User: The target is an antibiotic biosynthesis monooxygenase family protein from Streptomyces: MAVFTTVRTEDQSGYSETNARMEDLVKGVPGYLGMDHAQTPGGLGITVGYFRDADALTRWRTDAEHRAAQQRGRDEWYQSYTLHVAKVERRSGFTREFAKADVPESPAVD
The binder is a 68-residue minibinder, which starts as: SNNISEAELTEKLLAFLERLRGRDLSKEEFKREFRRYFRENGIELPEAFVEQLADVFWRAWERFYKNQ

Structure prediction before any mutation:
Amino acid sequence: MAVFTTVRTEDQSGYSETNARMEDLVKGVPGYLGMDHAQTPGGLGITVGYFRDADALTRWRTDAEHRAAQQRGRDEWYQSYTLHVAKVERRSGFTREFAKADVPESPAVD
Amino acid sequence: SNNISEAELTEKLLAFLERLRGRDLSKEEFKREFRRYFRENGIELPEAFVEQLADVFWRAWERFYKNQ
Repeated sequence: MAVFTTVRTEDQSGYSETNARMEDLVKGVPGYLGMDHAQTPGGLGITVGYFRDADALTRWRTDAEHRAAQQRGRDEWYQSYTLHVAKVERRSGFTREFAKADVPESPAVD
Repeated sequence: SNNISEAELTEKLLAFLERLRGRDLSKEEFKREFRRYFRENGIELPEAFVEQLADVFWRAWERFYKNQ
């Protein structure tokens, strides 16, 4: 589970169009389970994203269009933000012959 | 306008989910606890936003916390 909490700037030109594109794009990510959000007129917002595992979240976070949208957000739409990746404790036993996953260290961006 | 930073709000909301981990709550009971938690912590946010948060965090809690 990823929790993305933002304070938005006064200028939100282009945000709705870009967000609509990102919502469409994320639906194509293998392991995406859904997303919820809450928003205020005063610029505070929360987005909660659900992903099956860390690999699924990494695939989304490394998507080139998504990264471009994140950069535009840092430049134009966000005054500040916090990203929390909540470790989902599940009862699981998993062994993979591939030990290495392509999971980069998550920066403090969405 | 808001009396809480985004970082503090996130921390408090995640702590709330942990506080209720494994409890057997209906959606109505969860939302009642959610609003009580906001009052206890002095969190003042627009009502429409609090209602949206309650729905969002109910779904997160039901999915990842309720049966843990």
Where does the binder sit?

Reply: Helices 1 and 3 lie against a target face built mostly from strands. L9, F49, L53 and F57 touch target residues such as A38, L44, I46 and V48. Around them, T10 and L14 meet H84, R59 pairs its positive charge with D36, and Y65 reaches M1. Structures and outcomes alike are computed from models of the two proteins together; none of this is measured.

User: Start with A7M, F49Y and R59M. A7 sits in helix 1, close to target T82. In helix 3, F49 covers A38, Q39, T40, L44 and G45, and R59 has its salt bridge with D36. What happens?

Reply: Predicted affinity falls sharply, so the starting design stays the best so far. The model settles on no reliable pose, which leaves the new contacts unreadable. One likely factor is that methionine cannot replace the charge R59 offers D36, but the three swaps are not separated.

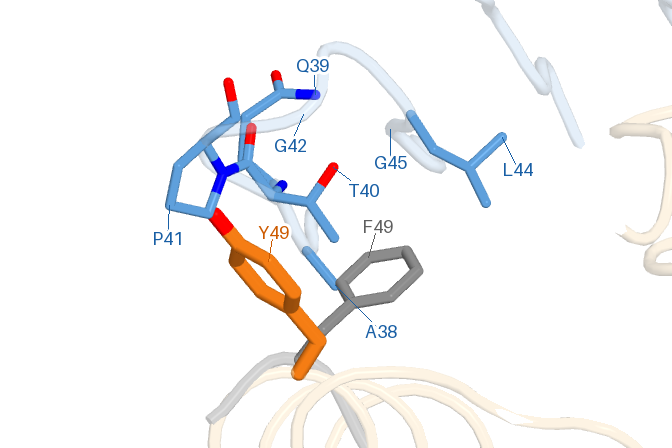
Close-up of F49Y, with the old side chain in gray, the new one in orange and target residues including A38, T40 and L44 in blue. The close-ups each come from a single predicted structure, whose polar contacts are dashed; the text follows the consensus of the predictions, so the two can differ.

User: Now E6P, A54S and F64V. E6, in helix 1, touches target T5 and Y81 and hydrogen-bonds to S80. A54 has no steady contact, and F64, late in helix 3, lies on Y50 and V88.

Reply: This set is predicted to strengthen binding, and all three swaps carry forward. P6 now rests on T5 and V7, V64 meets M1, and the unchanged R63 picks up Y50. S54 still touches nothing steadily. Proline's nonpolar side chain probably suits V7 better than a charged glutamate would, though the gain belongs to the set.

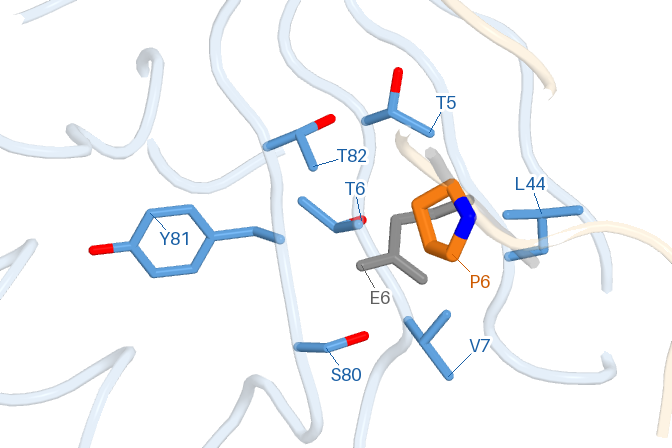
Close-up of E6P beside target residues T5, V7, L44, S80 and Y81.

User: On that design, try F49Q, F57Y and R63K. F49 covers A38, Q39, T40 and L44, F57 lies on I46 and V48, and R63 touches Y50.

Reply: Binding is predicted to weaken greatly, and the set is dropped. No dependable pose emerges. F49Q and F57Y both put polar groups where the binder had purely nonpolar rings, a plausible cost beside L44 and I46.

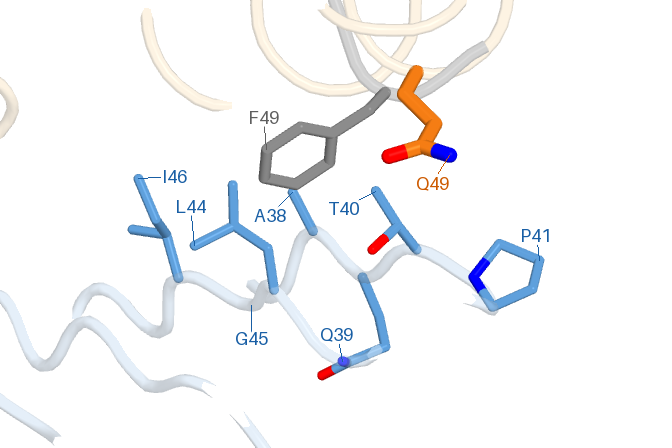
Close-up of F49Q with target residues A38, Q39, T40, L44 and I46.

User: What about F49Q with different partners, E11R and L17I? E11 and L17, both in helix 1, make only marginal contact with target H84 and M1.

Reply: Again predicted affinity drops a long way, and the best design so far is unchanged. The pose is too uncertain to read. F49Q has now failed in two different sets, which raises suspicion about it without proving it is the cause.

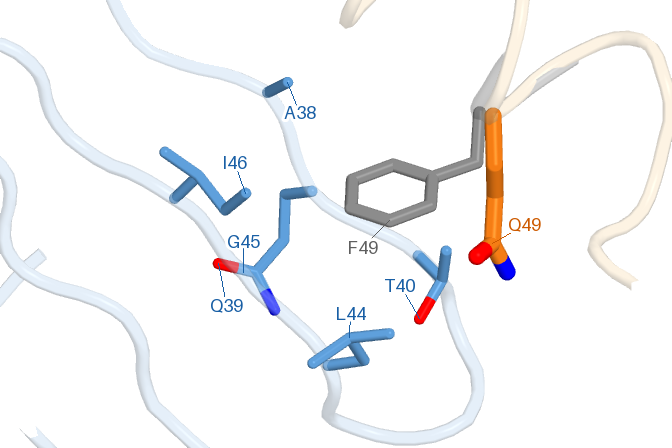
Close-up of F49Q, in the set with E11R and L17I, near target residues A38, T40, L44 and I46.

User: Next, F16L, R19Q and W61Y. None of these three has a steady target contact.

Reply: Predicted affinity rises, and the three swaps join the best design so far. The new side chains don't touch the target steadily either. Elsewhere, P6 moves from T5 to L44, and R63 gains a salt bridge with D36. The contacts don't show how the swaps would bring this about.

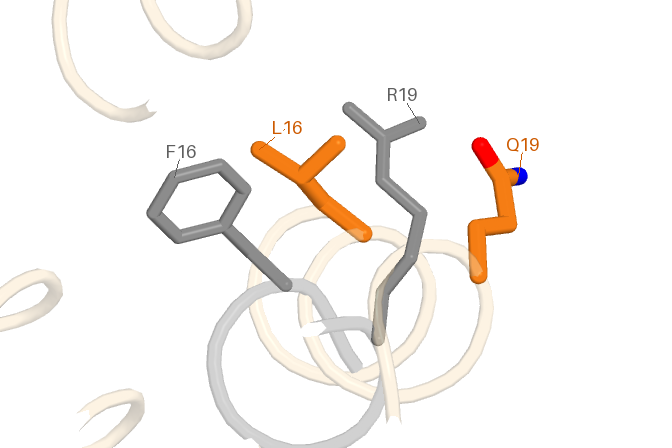
Close-up of F16L and R19Q, with no target residue near enough to be drawn.

User: Then L14A, F49A and Q52Y. L14 lies on H84 and F49 on A38, Q39, T40 and L44. Q52 touches A38, and its side chain hydrogen-bonds to the backbone of target Q39.

Reply: A large predicted loss, so the set is discarded. The model gives no trustworthy pose. Alanine is much smaller than leucine or phenylalanine, so L14A and F49A probably give up nonpolar cover; whether Q52Y also hurts can't be told.

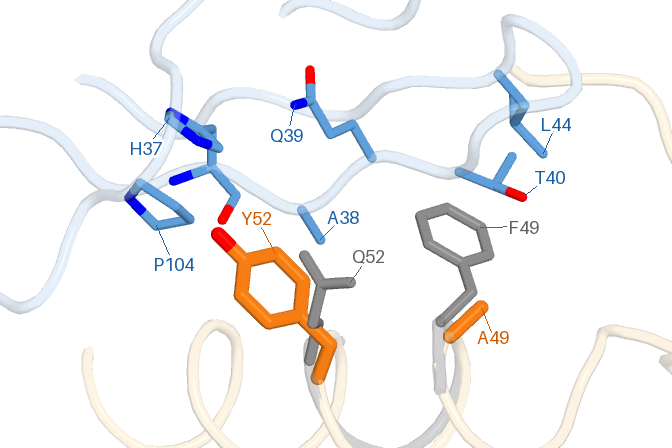
Close-up of Q52Y and F49A with target residues A38, Q39, T40 and L44.

User: Consider E11H, L53V and N67A. E11 now rests on H84, L53 touches A38 and I46, and N67 has no steady contact.

Reply: The combination is predicted to weaken binding, and it isn't kept. H11 loses its steady contact with H84, while V53 holds I46 but lets go of A38, as might be expected of a shorter side chain. A67 still touches nothing, and P6 swaps L44 for T5. F49 and L45 gain small contacts that don't make up the difference.

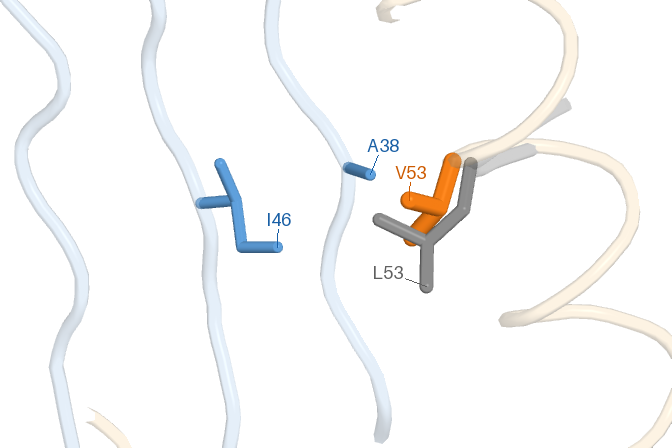
Close-up of L53V with target residues A38 and I46.

User: How about P6Y, L9Y and A60I? P6 lies on V7 and L44, and L9 on I46. A60 touches M1, and its backbone hydrogen-bonds to Y50.

Reply: Predicted affinity falls, and the best design so far stands. Y6 reaches more of the target, namely T5, T6, V7 and L44, but Y9 loses I46. I60 touches M1 and V48 without the backbone bond to Y50. T10 also loses its hydrogen bond to T5. The larger side chains may have disturbed the fit around them.

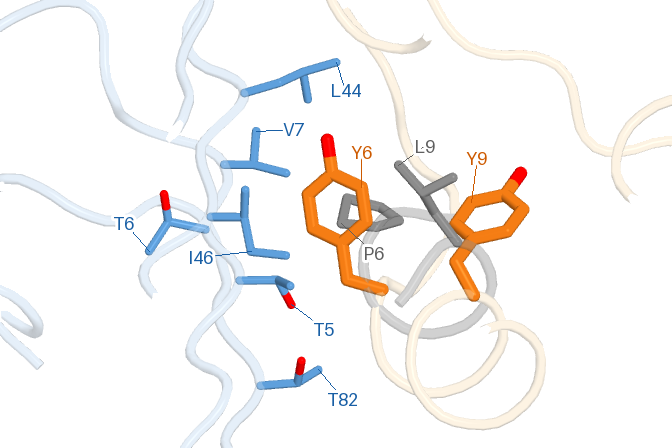
Close-up of P6Y and L9Y with target residues T5, V7, L44 and I46.

User: Another swap at that position: P6I, with W58F and V64F. P6 lies on V7 and L44, V64 touches Y50, and W58 has no steady contact.

Reply: This too is predicted to weaken binding, and none of it is retained. I6 turns to T5, S80, Y81 and T82, leaving V7 and L44. F64 gains M1 and V88 beside Y50, F58 still touches nothing, and R63 loses its salt bridge with D36. Losing that charge pairing may matter, but no single swap can be blamed.

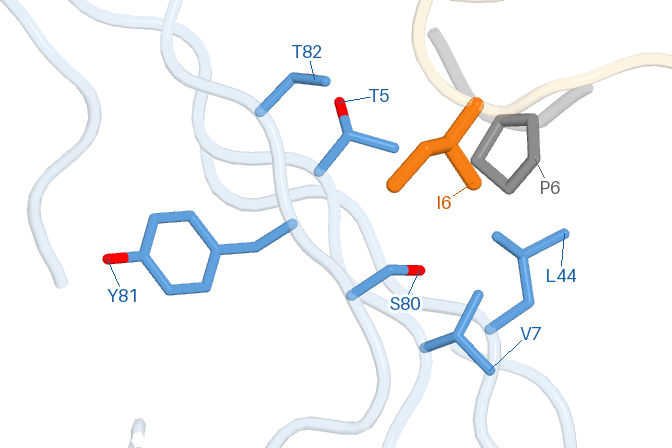
Close-up of P6I with target residues T5, V7, L44, S80 and Y81.

User: W58F returns with E28A and F38L. Residues 28 and 38 are in helix 2, and none of the three has a steady target contact.

Reply: Here binding is predicted to strengthen, and all three swaps are adopted. They remain away from the target. E11 gains a hydrogen bond to H84, while R63 loses its salt bridge with D36. With one polar link gained and another lost, the contacts don't explain the improvement.

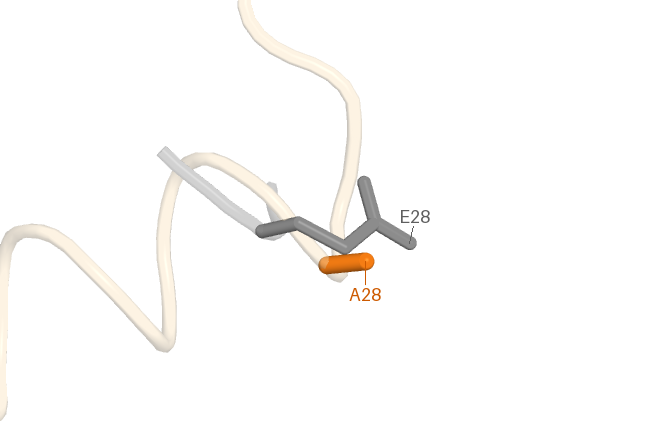
Close-up of E28A, with no target residue near enough to be drawn.

User: Try T10E, E11D and A60E. T10 touches V3 and H84 and hydrogen-bonds to T5. E11 touches and hydrogen-bonds to H84. A60 meets M1 and Y50, with its backbone bond to Y50.

Reply: Predicted affinity plunges, and the best design so far remains. No pose is clear enough to interpret. Glutamate brings a charge to positions 10 and 60, probably a poor match for nonpolar V3 and M1.

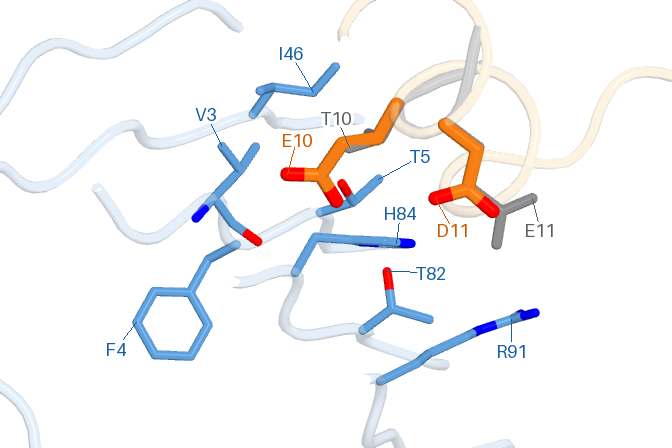
Close-up of T10E and E11D with target residues V3, T5, T82 and H84.

User: Smaller side chains, then: P6A and T10S, plus V64M. P6 touches V7 and L44, T10 is as before, and V64 lies on M1 and Y50.

Reply: The design is predicted to bind less well, and the swaps are left out. A6 touches only T5. S10 keeps H84 but loses V3, and bonds to T82 instead of T5. M64 adds V88, yet E11 loses its bond to H84. Less nonpolar surface at positions 6 and 10 is a reasonable suspect.

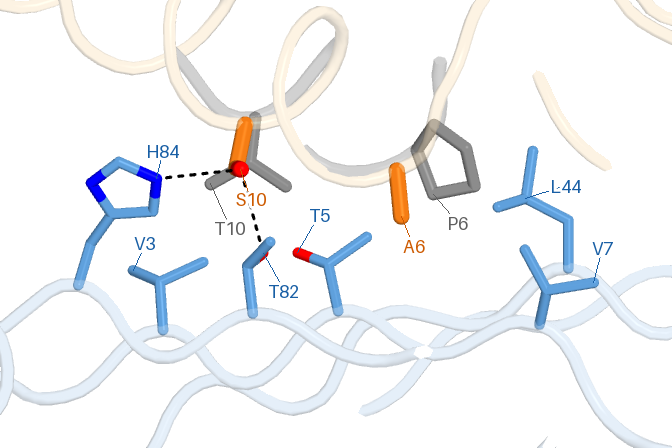
Close-up of T10S and P6A with target residues V3, T5, V7, L44 and H84.

User: And Q52F, L53M and V56F? Q52 touches A38 and bonds to the Q39 backbone, L53 lies on A38 and I46, and V56 on D36 and V48.

Reply: Binding is predicted to be far weaker, so nothing carries forward. The pose can't be relied on. Phenylalanine has no polar group to replace Q52's hydrogen bond, which may be part of the trouble.

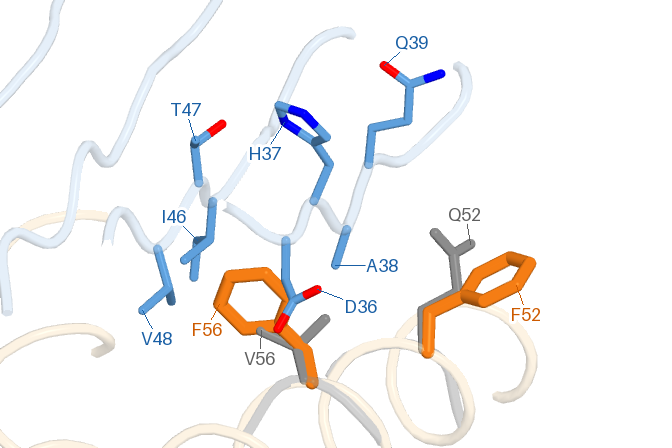
Close-up of V56F and Q52F with target residues D36, A38, Q39 and V48.

User: Does P6L do better, alongside L53W and Y65L? P6 lies on V7 and L44, L53 on A38 and I46, and Y65 on M1.

Reply: No, there is a steep predicted loss, and the best design so far holds. The model again finds no firm pose. Tryptophan is much bulkier than leucine and may not fit beside A38 and I46, but the other two swaps could share the blame.

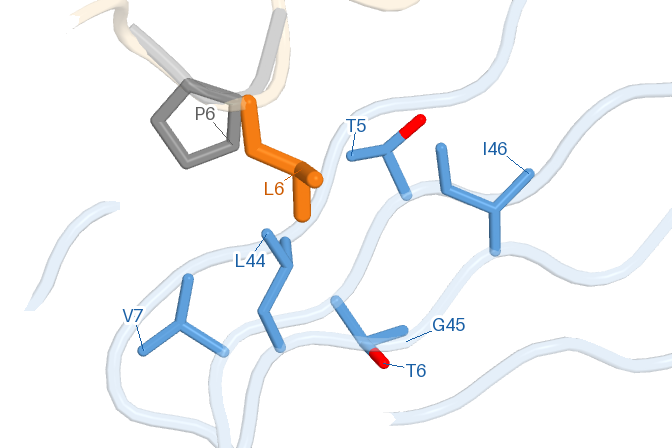
Close-up of P6L with target residues T5, V7, L44 and I46.

User: What of E11S, L53F and A60V? E11 touches and bonds to H84, L53 meets A38 and I46, and A60 contacts M1 and Y50, including the backbone bond.

Reply: Predicted affinity is much lower, and the set is rejected. S11 keeps the bond to H84, and F53 even adds G45. V60 touches M1 and V48 but loses Y50. The whole pose shifts, and F49 lets go of A38 and Q39. Added bulk at 53 and 60 may have pushed the helix out of place.

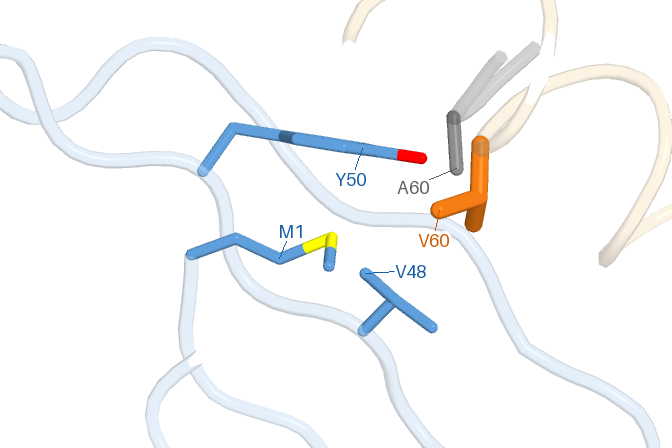
Close-up of A60V with target residues M1, V48 and Y50.

User: Now R21L, R59N and Q68L. R21 only grazes K87, R59 has its salt bridge with D36, and Q68 has no steady contact.

Reply: Predicted affinity is essentially level, so the best design so far is kept. N59 still hydrogen-bonds to D36, and L68 gains V88. Retaining a polar link to D36 may soften the loss of charge, though the other swaps could also be compensating.

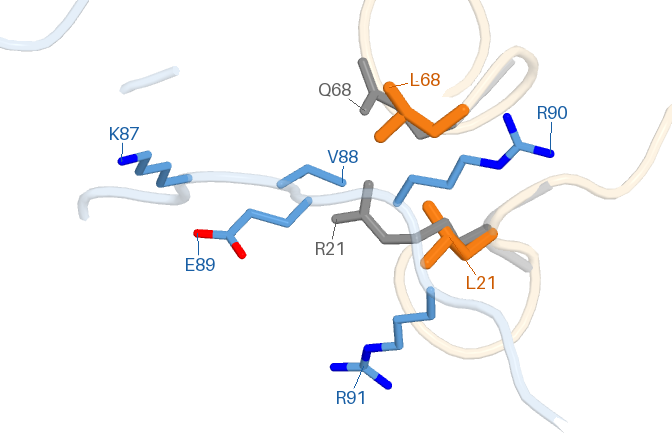
Close-up of Q68L and R21L with target residues K87, V88 and E89.

User: And T10V, F57L and Q68Y? T10 touches V3 and H84 and bonds to T5, F57 lies on I46, and Q68 has no steady contact.

Reply: The set is predicted to weaken binding severely, and it is not kept. V10 still touches V3, T5 and H84, but valine's side chain cannot hydrogen-bond to T5. L57 loses I46, perhaps because it is smaller than phenylalanine. Y68's new contacts with E89 and R90 don't rescue the design.

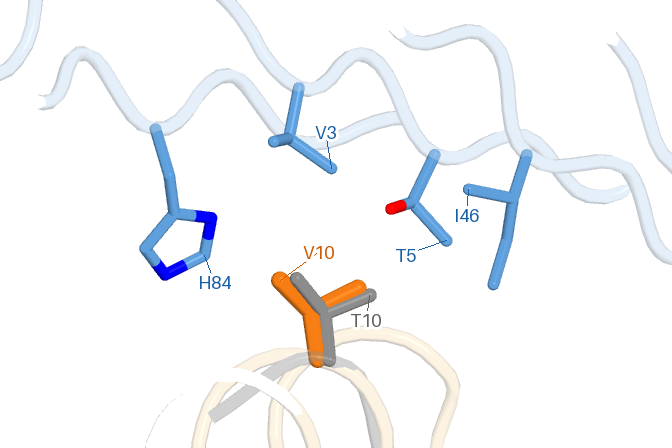
Close-up of T10V with target residues V3, T5, I46 and H84.

User: So which design comes out on top?

Reply: The one completed by E28A, F38L and W58F, which also carries E6P, A54S, F64V, F16L, R19Q and W61Y. It is predicted to bind far more strongly than the start: SNNISPAELTEKLLALLEQLRGRDLSKAEFKREFRRYLRENGIELPEAFVEQLSDVFFRAYERVYKNQ

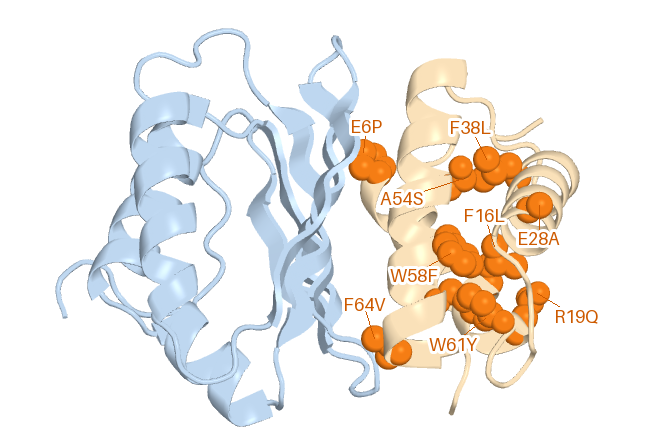
The whole final complex, with the target in pale blue, the binder in pale orange and the side chains that differ from the start as orange spheres.

User: What does this target want from a binder?

Reply: The predictions favor a nonpolar core on helix 3. At F49, tyrosine, glutamine and alanine all sit in failed sets, which favors a large, wholly nonpolar ring over A38 and L44. F57 looks similar against I46. L53 seems to need leucine's size and shape, as valine, methionine, phenylalanine and tryptophan all came with losses.

Around that core, polar matches count. Q52 is best left to bond with the Q39 backbone, and E11 to face H84. Position 59 favors a side chain that can bond to D36: arginine does, asparagine held level, and methionine was in a failed set. T10 appears to need both its nonpolar contact with V3 and its bond to T5.

Small residues suit the edges: proline at 6, alanine at 60 and valine at 64 outlasted every replacement tried. The predictions advise against charge at 10 or 60, and against extra bulk at 53 or 60. More contacts alone are a poor guide, since several losing designs gained some. Two of the three improving sets changed only residues without steady target contact, so positions off the interface deserve attention too. Because swaps always came in threes, each of these lessons is a lean, not a proof.